The site in this run, on N-alpha-acetyltransferase 40 from Phlebobranchia, posed a problem of mixed chemistry. It combined a patch of aromatic and aliphatic side chains with many lysines and arginines and stretches of exposed backbone, so a binder had to cover a greasy surface while accommodating the polar groups around it. All structures and binding outcomes described here were computed, and none was measured.

Target sequence: MIVLKGELWRKSAKAKDKKQKRKEESERTDRCWKLVDEADRVEDVLKDFVSFKKFTRNGLNLDLECFTSANLDPDILNWAFLLTKENMQNQYESNWGWNDKEKLKELKEDRIKFLVAFDENKKPVAFTSFRFDLDFGEPVVYCYEIQLINSVQRKGLGKFLIQILHLFAIRYQMHKVVATVLHTNTASRNFFIEKLKYTTDDTSPLDECYEIISKSVTQRN

Starting design, a 67-residue minibinder: MSISEVAKKVEELFKELFEEFEDDEQDYGFLKGLEELFKEFLGDKKALKVILEILEDMKDEDSDDDD

Predicted structure:
């Protein structure tokens, strides 16, 4: 999955905040930031979801763990980078180019969290990276990456990982889960749109090589 | 679907899946955790639809359907 570091999209969102808002809207925005900051401060988001720490289907027997940017093992971070490069470099080169340093910097960004699946030998086999954020005035889970090694693909693991993100969004009162996908990435588009029922987000640009997609999960304040 | 229709489908699926996975402590525990979320979010149709989708996937995630 492709994540625009949020530079283009987030810069556009911040520019629109120049418009004057009513005091009540400003207070609602502050409450939403409090929700985001509270979710971000949770050291182990998976702690309240103990039952979701195992995936035992389709021949797999995996343990799931969630890490913050601060406590992620550097070896696992490097593995996640190399897996992302292996899976995505060719697609990036066909669209906006690949840069090792920029992708690694993106994975190291503050507030990024990692949900990682480990096999019976304690080797990582899949991950999703995500962040709690306020996006166009809405609290969201922003999914930056979902990457699986070949041997664990097409066994329901990817869907399970994203469904856990849906549960995180529900628990911490985020309104939706958001991802960015390249138009040319047919596999990722089929995964999110057809299997997970994601739809085009209202903020998605029309004339870019990518689409912003989302799934609404709750409407709580 | 109305929120009461979604909730009814979720309750029916819980009954079915709790019975199906009675001897599988991990999947039974997963269902218990999901049931707690269901009870917490009874008034939120979108949250219930997420729960319903997860339950439907558990019922239909035999390897035959996803190959």
């Amino acid at each position: 999955m492709i994540v625009l570091k949020g530079e283009l999209w987030r810069k556009s969102a911040k520019a629109k905040d120049k418009k004057q808002k009513r005091k009540e809207e400003s207070e609602r925005t502050d409450r939403c930031w409090k929700l985001v900051d509270e979710a971000d401060r949770v050291e182990d988001v998976l702690k309240d979801f103990v039952s979701f720490k195992k995936f035992t289907r389709n021949g797999l027997n995996l343990d799931l763990e969630c890490f913050t940017s601060a406590n992620l093992d550097p070896d696992i971070l490097n593995w996640a980078f190399l897996l992302t490069k292996e899976n995505m470099q060719n697609q990036y080169e066909s669209n906006w180019g690949w840069n090792d340093k920029e992708k690694l910097k993106e994975l190291k960004e503050d507030r990024i969290k990692f949900l990682v699946a480990f096999d019976e030998n304690k080797k990582p086999v899949a991950f999703t990276s995500f962040r709690f954020d306020l996006d166009f005035g809405e609290p969201v889970v922003y999914c930056y990456e979902i990457q699986l090694i070949n041997s664990v693909q097409r066994k329901g693991l990817g869907k399970f990982l994203i469904q856990i993100l849906h549960l995180f969004a529900i628990r911490y009162q985020m309104h939706k889960v958001v991802a960015t996908v390249l138009h040319t990435n047919t596999a990722s588009r089929n995964f999110f749109i057809e299997k997970l029922k994601y739809t085009t987000d209202d903020t998605s640009p029309l004339d870019e090589c990518y689409e912003i997609i989302s799934k609404s999960v709750t409407q709580r304040n | 679907m109305s929120i009461s229709e979604v909730a009814k489908k979720v309750e029916e699926l819980f009954k079915e899946l709790f019975e199906e996975f009675e001897d599988d402590e991990q999947d039974y525990g997963f269902l218990k955790g999901l049931e707690e979320l269901f009870k917490e979010f009874l008034g939120d149709k979108k949250a219930l639809k997420v729960i319903l989708e997860i339950l439907e996937d558990m019922k239909d995630e035999d390897s035959d359907d996803d190959d």

In the starting model, the binder's helix 2 laid F30, L34 and L37 against the patch formed by target F52, F160 and L167. Helix 3 placed A47, V50 and I54 along the target helix bearing Q163, H166, L167 and I170, while the binder's E53 and D57 paired with target K215 and K159. Each round mutated the best design so far, the template, and was judged against it.

## Round 1: D62S

With D62S swapped in, the binder was predicted to bind about as well as the template. Position 62 lay in the binder's acidic tail, and neither aspartate nor serine made steady contact with the target. This charge appeared dispensable, and the template stayed as it was.

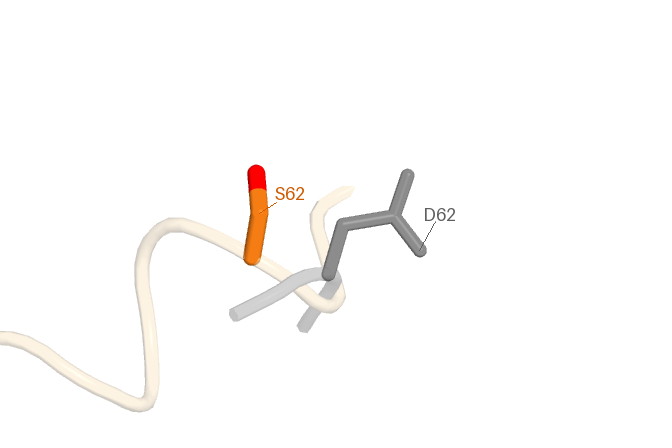
D62S, with the old side chain in gray and the new one in orange; target residues, blue in these close-ups, are too distant to be drawn here. Dashes in these pictures mark polar contacts in a single prediction; only those that persist from model to model count as bonds in the text.

## Round 2: E53R

The E53R variant was predicted to bind less tightly than the template. On helix 3, E53 had formed a salt bridge with target K215; with arginine there, the binder could not be placed with confidence. The likely explanation was that reversing the charge replaced an attraction with a repulsion on a lysine-rich surface. The mutation was dropped.

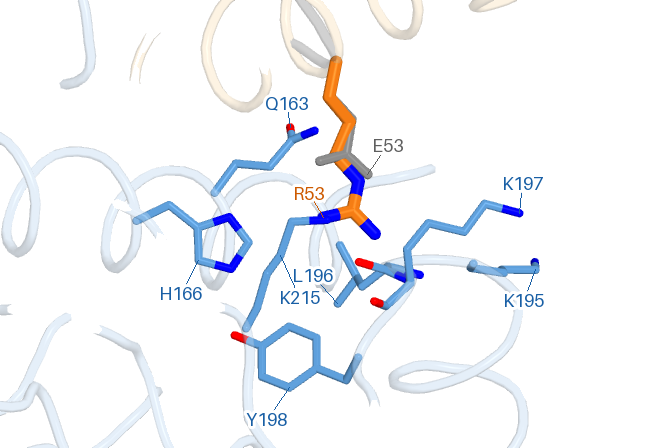
E53R laid onto the earlier pose, with target Q163, H166, K195, K197 and K215 among the residues drawn.

## Round 3: D27E and V50W

For D27E and V50W together, the computed change in binding was a decrease. The binder's D27, on helix 2, had only grazed target R57, whereas V50, on helix 3, had nestled against target H166, I170 and V217. The variant gave no reliable binding geometry. Tryptophan may have been too large for the valine's space, although the paired mutations could not be separated. Neither was kept.

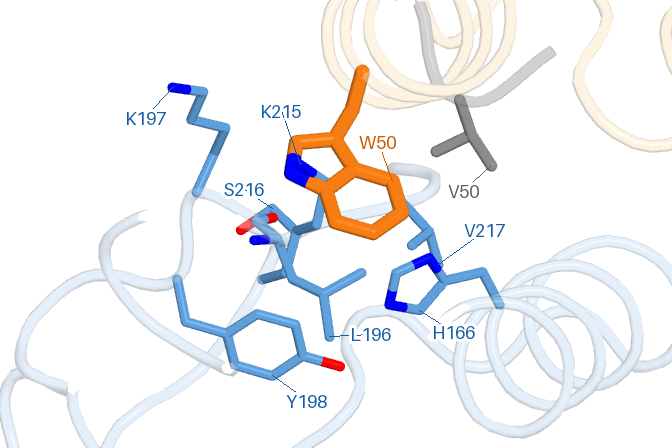
V50W laid onto the earlier pose, near target H166, K197, Y198, K215 and V217.

## Round 4: K46P

Once the binder acquired K46P, the complex was expected to be more stable. Near the start of helix 3, the lysine had rested against target S216, V217 and Q219; the proline lay against V217, T218 and Q219. Proline is well suited to the first turn of a helix, and it may have stiffened this corner while removing a positive charge close to a basic surface. The variant became the template.

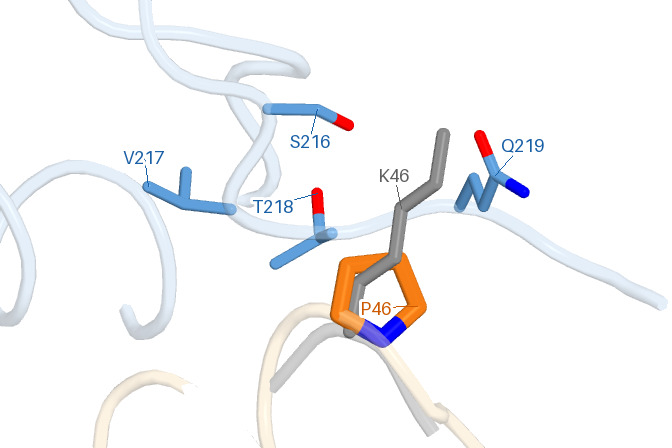
K46P beside target S216, V217, T218 and Q219.

## Round 5: Q26E

Swapping in Q26E gave a stronger binder in the prediction. The local contacts hardly explained it: on helix 2, the glutamine had brushed target K54 and T56, and the glutamate brushed only T56. Elsewhere, the binder's P46 reached target I170, and its E53 switched salt-bridge partners from K215 to K159. An added negative charge near target K54 and R57 may have helped at longer range. Q26E was carried forward.

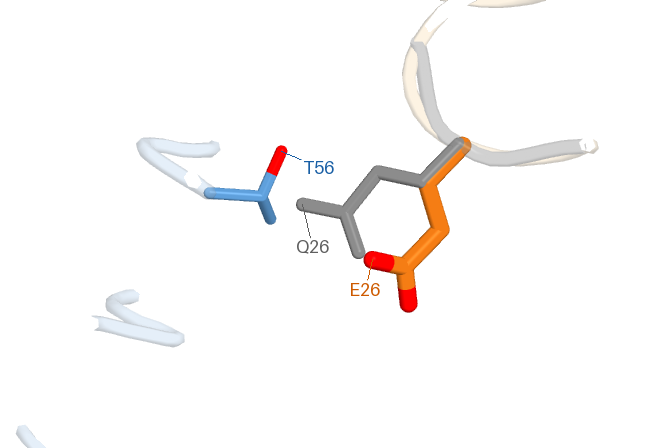
Q26E near target T56, with the old binder laid onto the new pose.

## Round 6: F30Q

The complex with the F30Q variant was modelled as tighter than that with the template. On helix 2, the phenylalanine had packed against target S51 and F160. The glutamine lay against S51 and F52 and hydrogen-bonded to the backbone of S51, which a phenyl ring cannot do.

The pose also shifted. The binder's E26 gained a hydrogen bond to target T56, G29 a backbone hydrogen bond to S51, and L34 a contact with L167, while L37 lost target F49 and F52, and P46 lost I170. A polar side chain at the edge of the patch seemed to seat helix 2 better, and this variant became the template.

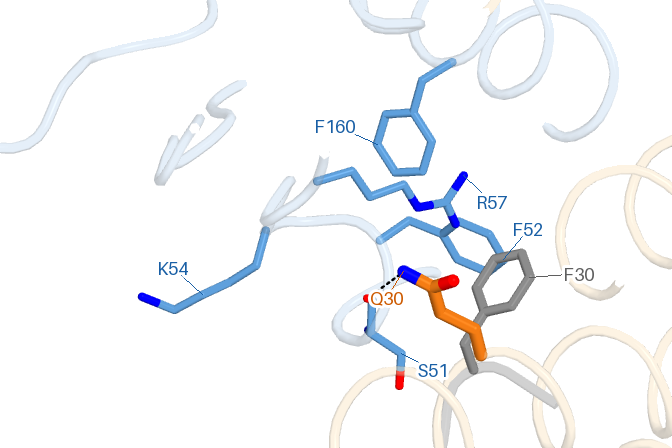
F30Q among target S51, F52, K54, R57 and F160, with the old binder laid onto the new pose.

## Round 7: G29E and F41A

The predicted effect of G29E with F41A was a large decrease in binding. On helix 2, G29 had hydrogen-bonded through its backbone to target S51, which the glutamate only skimmed. In the following loop, F41 had packed against target I170 and R220, and alanine made no lasting contact. New contacts from the binder's L37 to target L167 and from V50 to H166 did not compensate. A side chain at 29 may have prevented close approach, or the lost ring may have mattered; this round could not distinguish them. Both mutations were discarded.

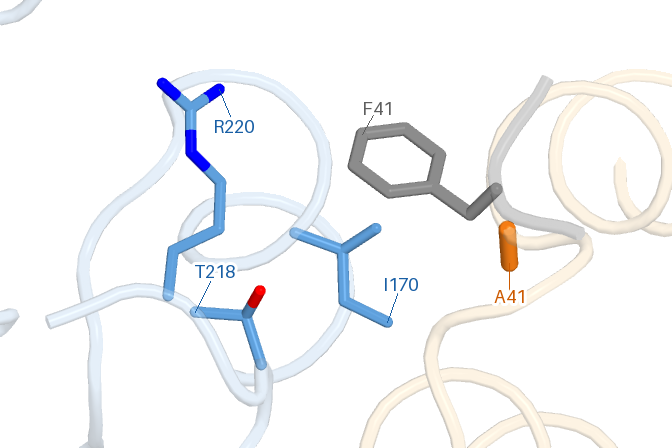
F41A with target I170, T218 and R220.

## Round 8: D66I

With D66I in the binder, the complex was expected to be about as stable as before. This tail aspartate had hydrogen-bonded to the target backbone from K155 through K159 and packed against G156, L157 and G158. Isoleucine gave all that up and leaned on target K195 instead. That so much could change without apparent cost suggested that the tail's modelled contacts contributed little. The template was retained.

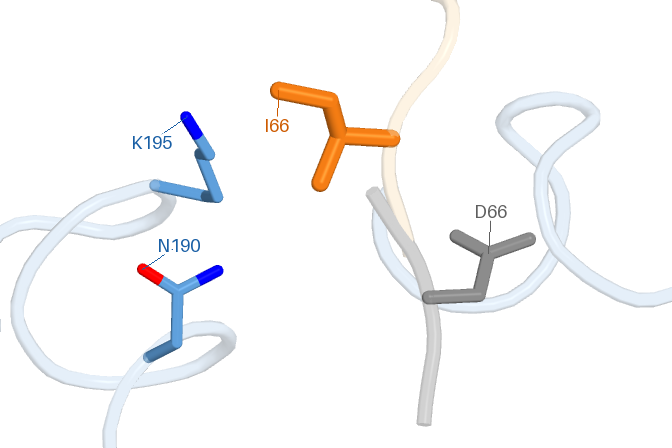
D66I near target N190 and K195, with the old binder laid onto the new pose.

## Round 9: G33A

Putting in G33A made the binder stronger by prediction. The glycine, in the middle of helix 2, had no steady contact with the target, and the alanine just reached target F52. So light a touch was probably only part of the reason: alanine also favors a helix much more than glycine does, and may have steadied this one. G33A joined the template.

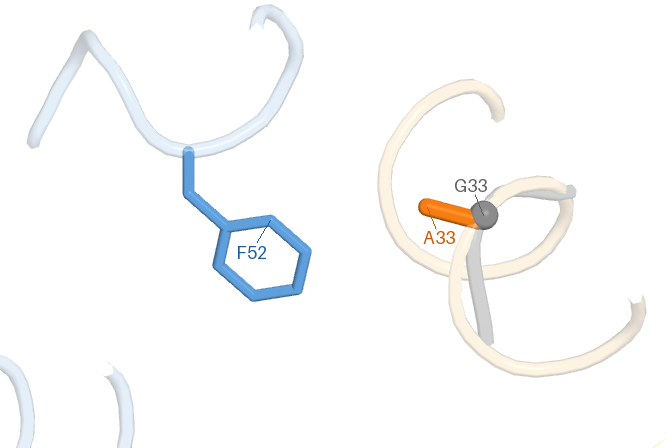
G33A next to target F52.

## Round 10: F41N and D44N

The variant carrying F41N and D44N was predicted to bind more tightly than the template. Both positions lay in the binder loop between helices 2 and 3. F41 had packed against target I170 and R220, whereas N41 scarcely reached I170. D44 had hydrogen-bonded to target T218 and the backbone of Q219; N44 stayed against T218 but bonded to the backbone of V217. The binder's V50 and D57 gained packing on target H166 and K159, respectively, while its E40, P46 and A47 lost contacts with R220, S216 and V217.

Asparagine can donate a hydrogen bond to a backbone carbonyl, which may have suited this stretch of the target, but neither mutation could be credited alone. The ring at 41 was evidently not essential here, which cast some suspicion on G29E in round 7. Both asparagines were carried forward.

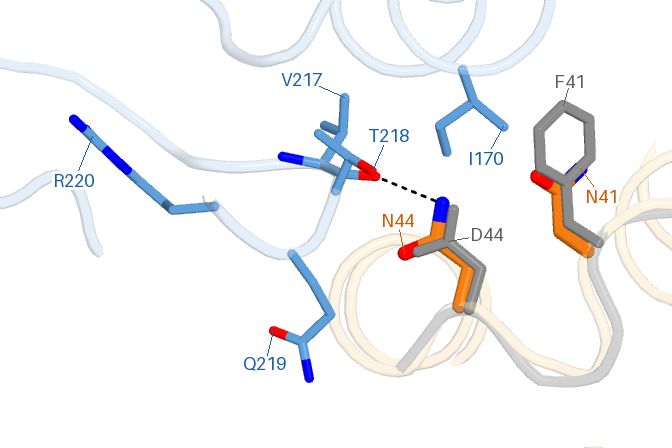
F41N and D44N with target I170, V217, T218, Q219 and R220.

## Round 11: D27F

For D27F, the computed change in binding was essentially nil. On helix 2, the aspartate had made no consistent target contact. The phenylalanine packed against target R57, and the binder's E26 gained a hydrogen bond to the backbone of T56. Aromatic rings can pair well with arginine, but this peripheral contact was perhaps too exposed to matter. The mutation was not adopted.

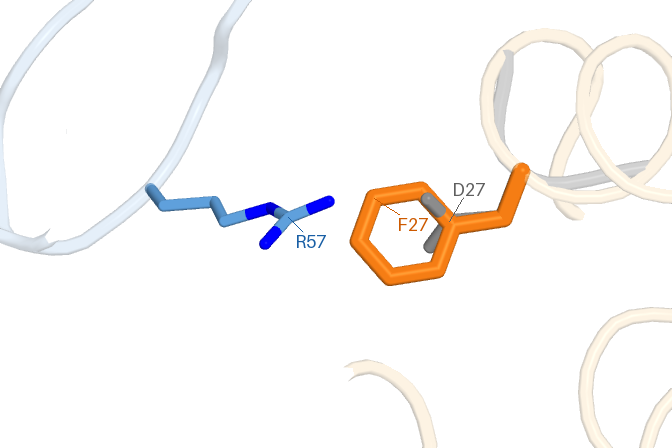
D27F beside target R57.

## Round 12: L31V and V50I

Given L31V and V50I, the complex was expected to remain about as stable. Position 31, on helix 2, stayed clear of the target with either residue. On helix 3, I50 kept the valine's contacts with target H166 and I170 and added K215 and V217, while the binder's D57 and D67 lost packing on target K159 and F191. Position 50 thus appeared to have room for one more carbon, though perhaps not for the tryptophan of round 3. The template was unchanged.

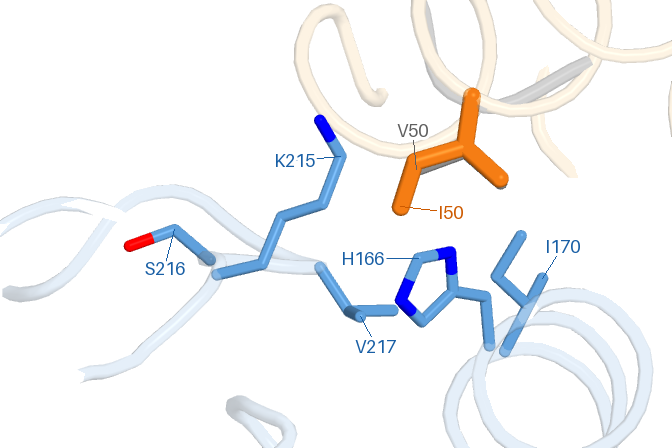
V50I among target H166, I170, K215, S216 and V217.

## Round 13: L37T

Swapping in L37T left a weaker binder in the model. From helix 2, the leucine had spanned target F49, I170 and R171; the threonine reached only I170. The binder's N44 gained a hydrogen bond to target T218, and D66 lost contact with R154. The shorter, more polar side chain probably left part of the hydrophobic patch uncovered, and leucine was retained.

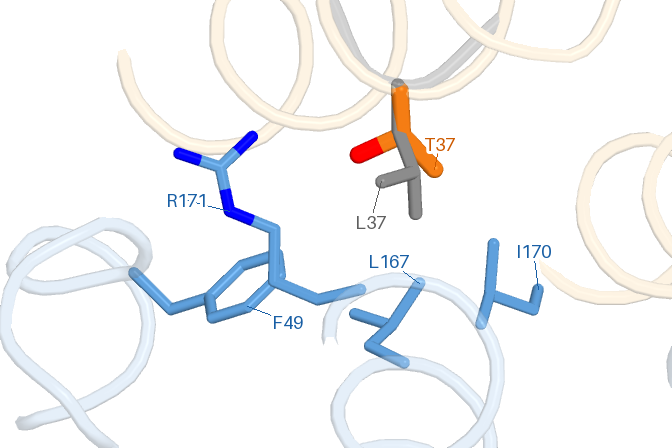
L37T with target F49, L167, I170 and R171.

## Round 14: D24N

The D24N variant was predicted to bind about as tightly as the template. Neither residue, in the loop before helix 2, engaged the target. The binder's D66 and D67 lost contact with target R154 and F191 without evident cost, again suggesting a loosely held tail. D24N was not kept.

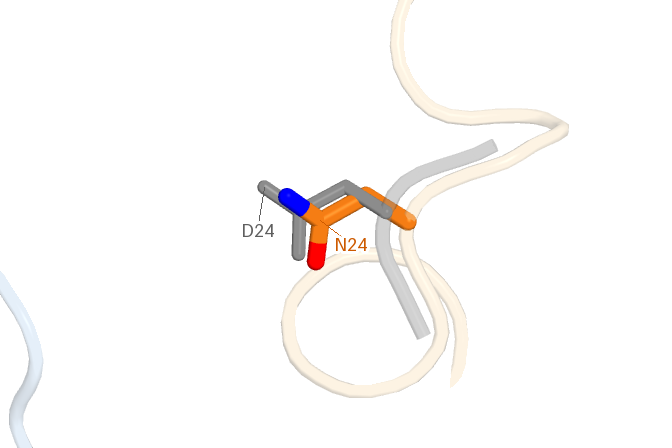
D24N, with no target residue close enough to be drawn.

## Round 15: E36K

The calculation for E36K showed no real change in binding. Although on helix 2, position 36 made no steady target contact with either charge, and the only loss was between the binder's D66 and target R154. Unlike E53, this glutamate had no salt bridge to the target to lose, which may explain the tolerance. The template stood.

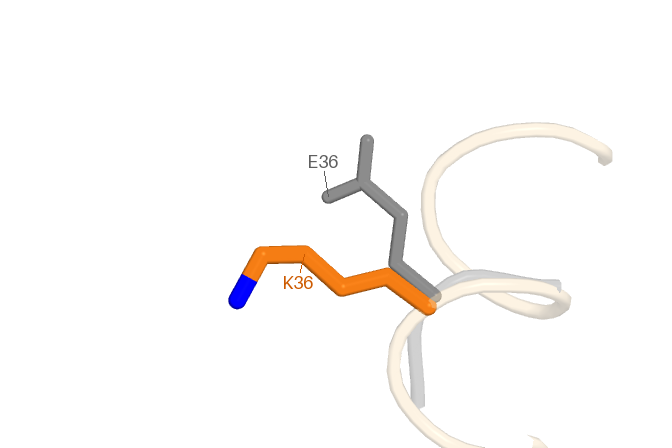
E36K, with no target residue near enough to appear.

## Round 16: E20Y

With E20Y, the complex was expected to be as stable as before. Position 20, on helix 1, lay away from the interface, so the tyrosine had no target surface to cover. The binder's D57 and D67 lost packing on target K159 and F191, with no clear consequence. The mutation was set aside.

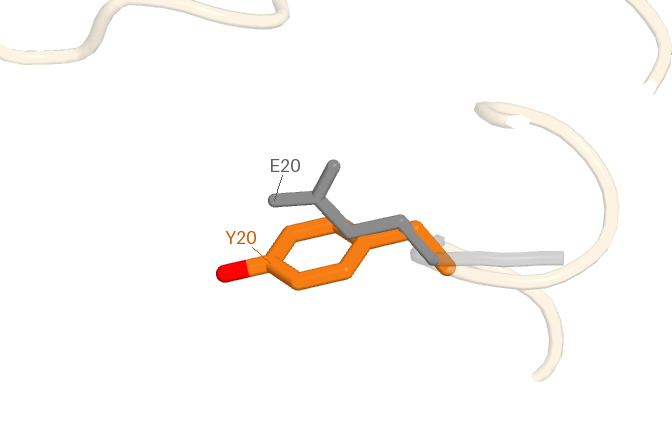
E20Y, with no target residue within drawing distance.

## Round 17: E36K and G43S

Swapping in E36K together with G43S left predicted binding about level with the template. Neither position 36 on helix 2 nor position 43 in the following loop contacted the target steadily, before or after. The result agreed with that for E36K alone, and neither mutation was kept.

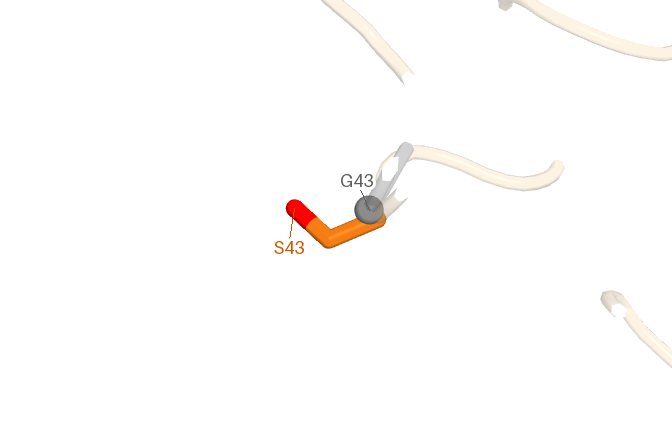
G43S, with no target residue close enough to show.

## What the predictions favor

The best design was the one from round 10, carrying Q26E, F30Q, G33A, F41N, D44N and K46P. It had a confidently modelled interface and was predicted to bind far better than the starting design.

Final sequence: MSISEVAKKVEELFKELFEEFEDDEEDYGQLKALEELFKENLGNKPALKVILEILEDMKDEDSDDDD

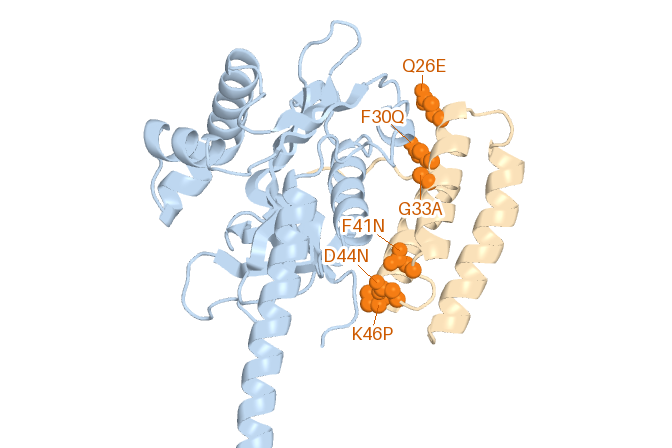
The final complex, with the target in pale blue, the binder in pale orange and the side chains that differ from the start as orange spheres.

The predictions favored an aliphatic center, with the binder's L34, L37, A47, V50 and I54 covering target F49, F52, H166, L167 and I170. Of these, only 37 and 50 were varied: leucine outperformed threonine at 37, and valine or isoleucine suited 50. Alanine at 33 and proline at 46 were also favored, plausibly for steadying the two contacting helices.

Around that center, the models preferred polar groups with specific partners: binder Q30 for the backbone of target S51, E26 for T56, and acids at 53 and 57 for K215 and K159, although 57 was never varied. Asparagine at 44, bonded to the backbone of target V217, was favored jointly with asparagine at 41.

The changes to avoid were a positive charge at binder position 53 and a short polar residue at 37. Tryptophan at 50 and glutamate at 29 were also suspect, though each was tested only in a pair. Mutations in the acidic tail, and at positions such as 20, 24 and 36 that stayed clear of the target, made little predicted difference.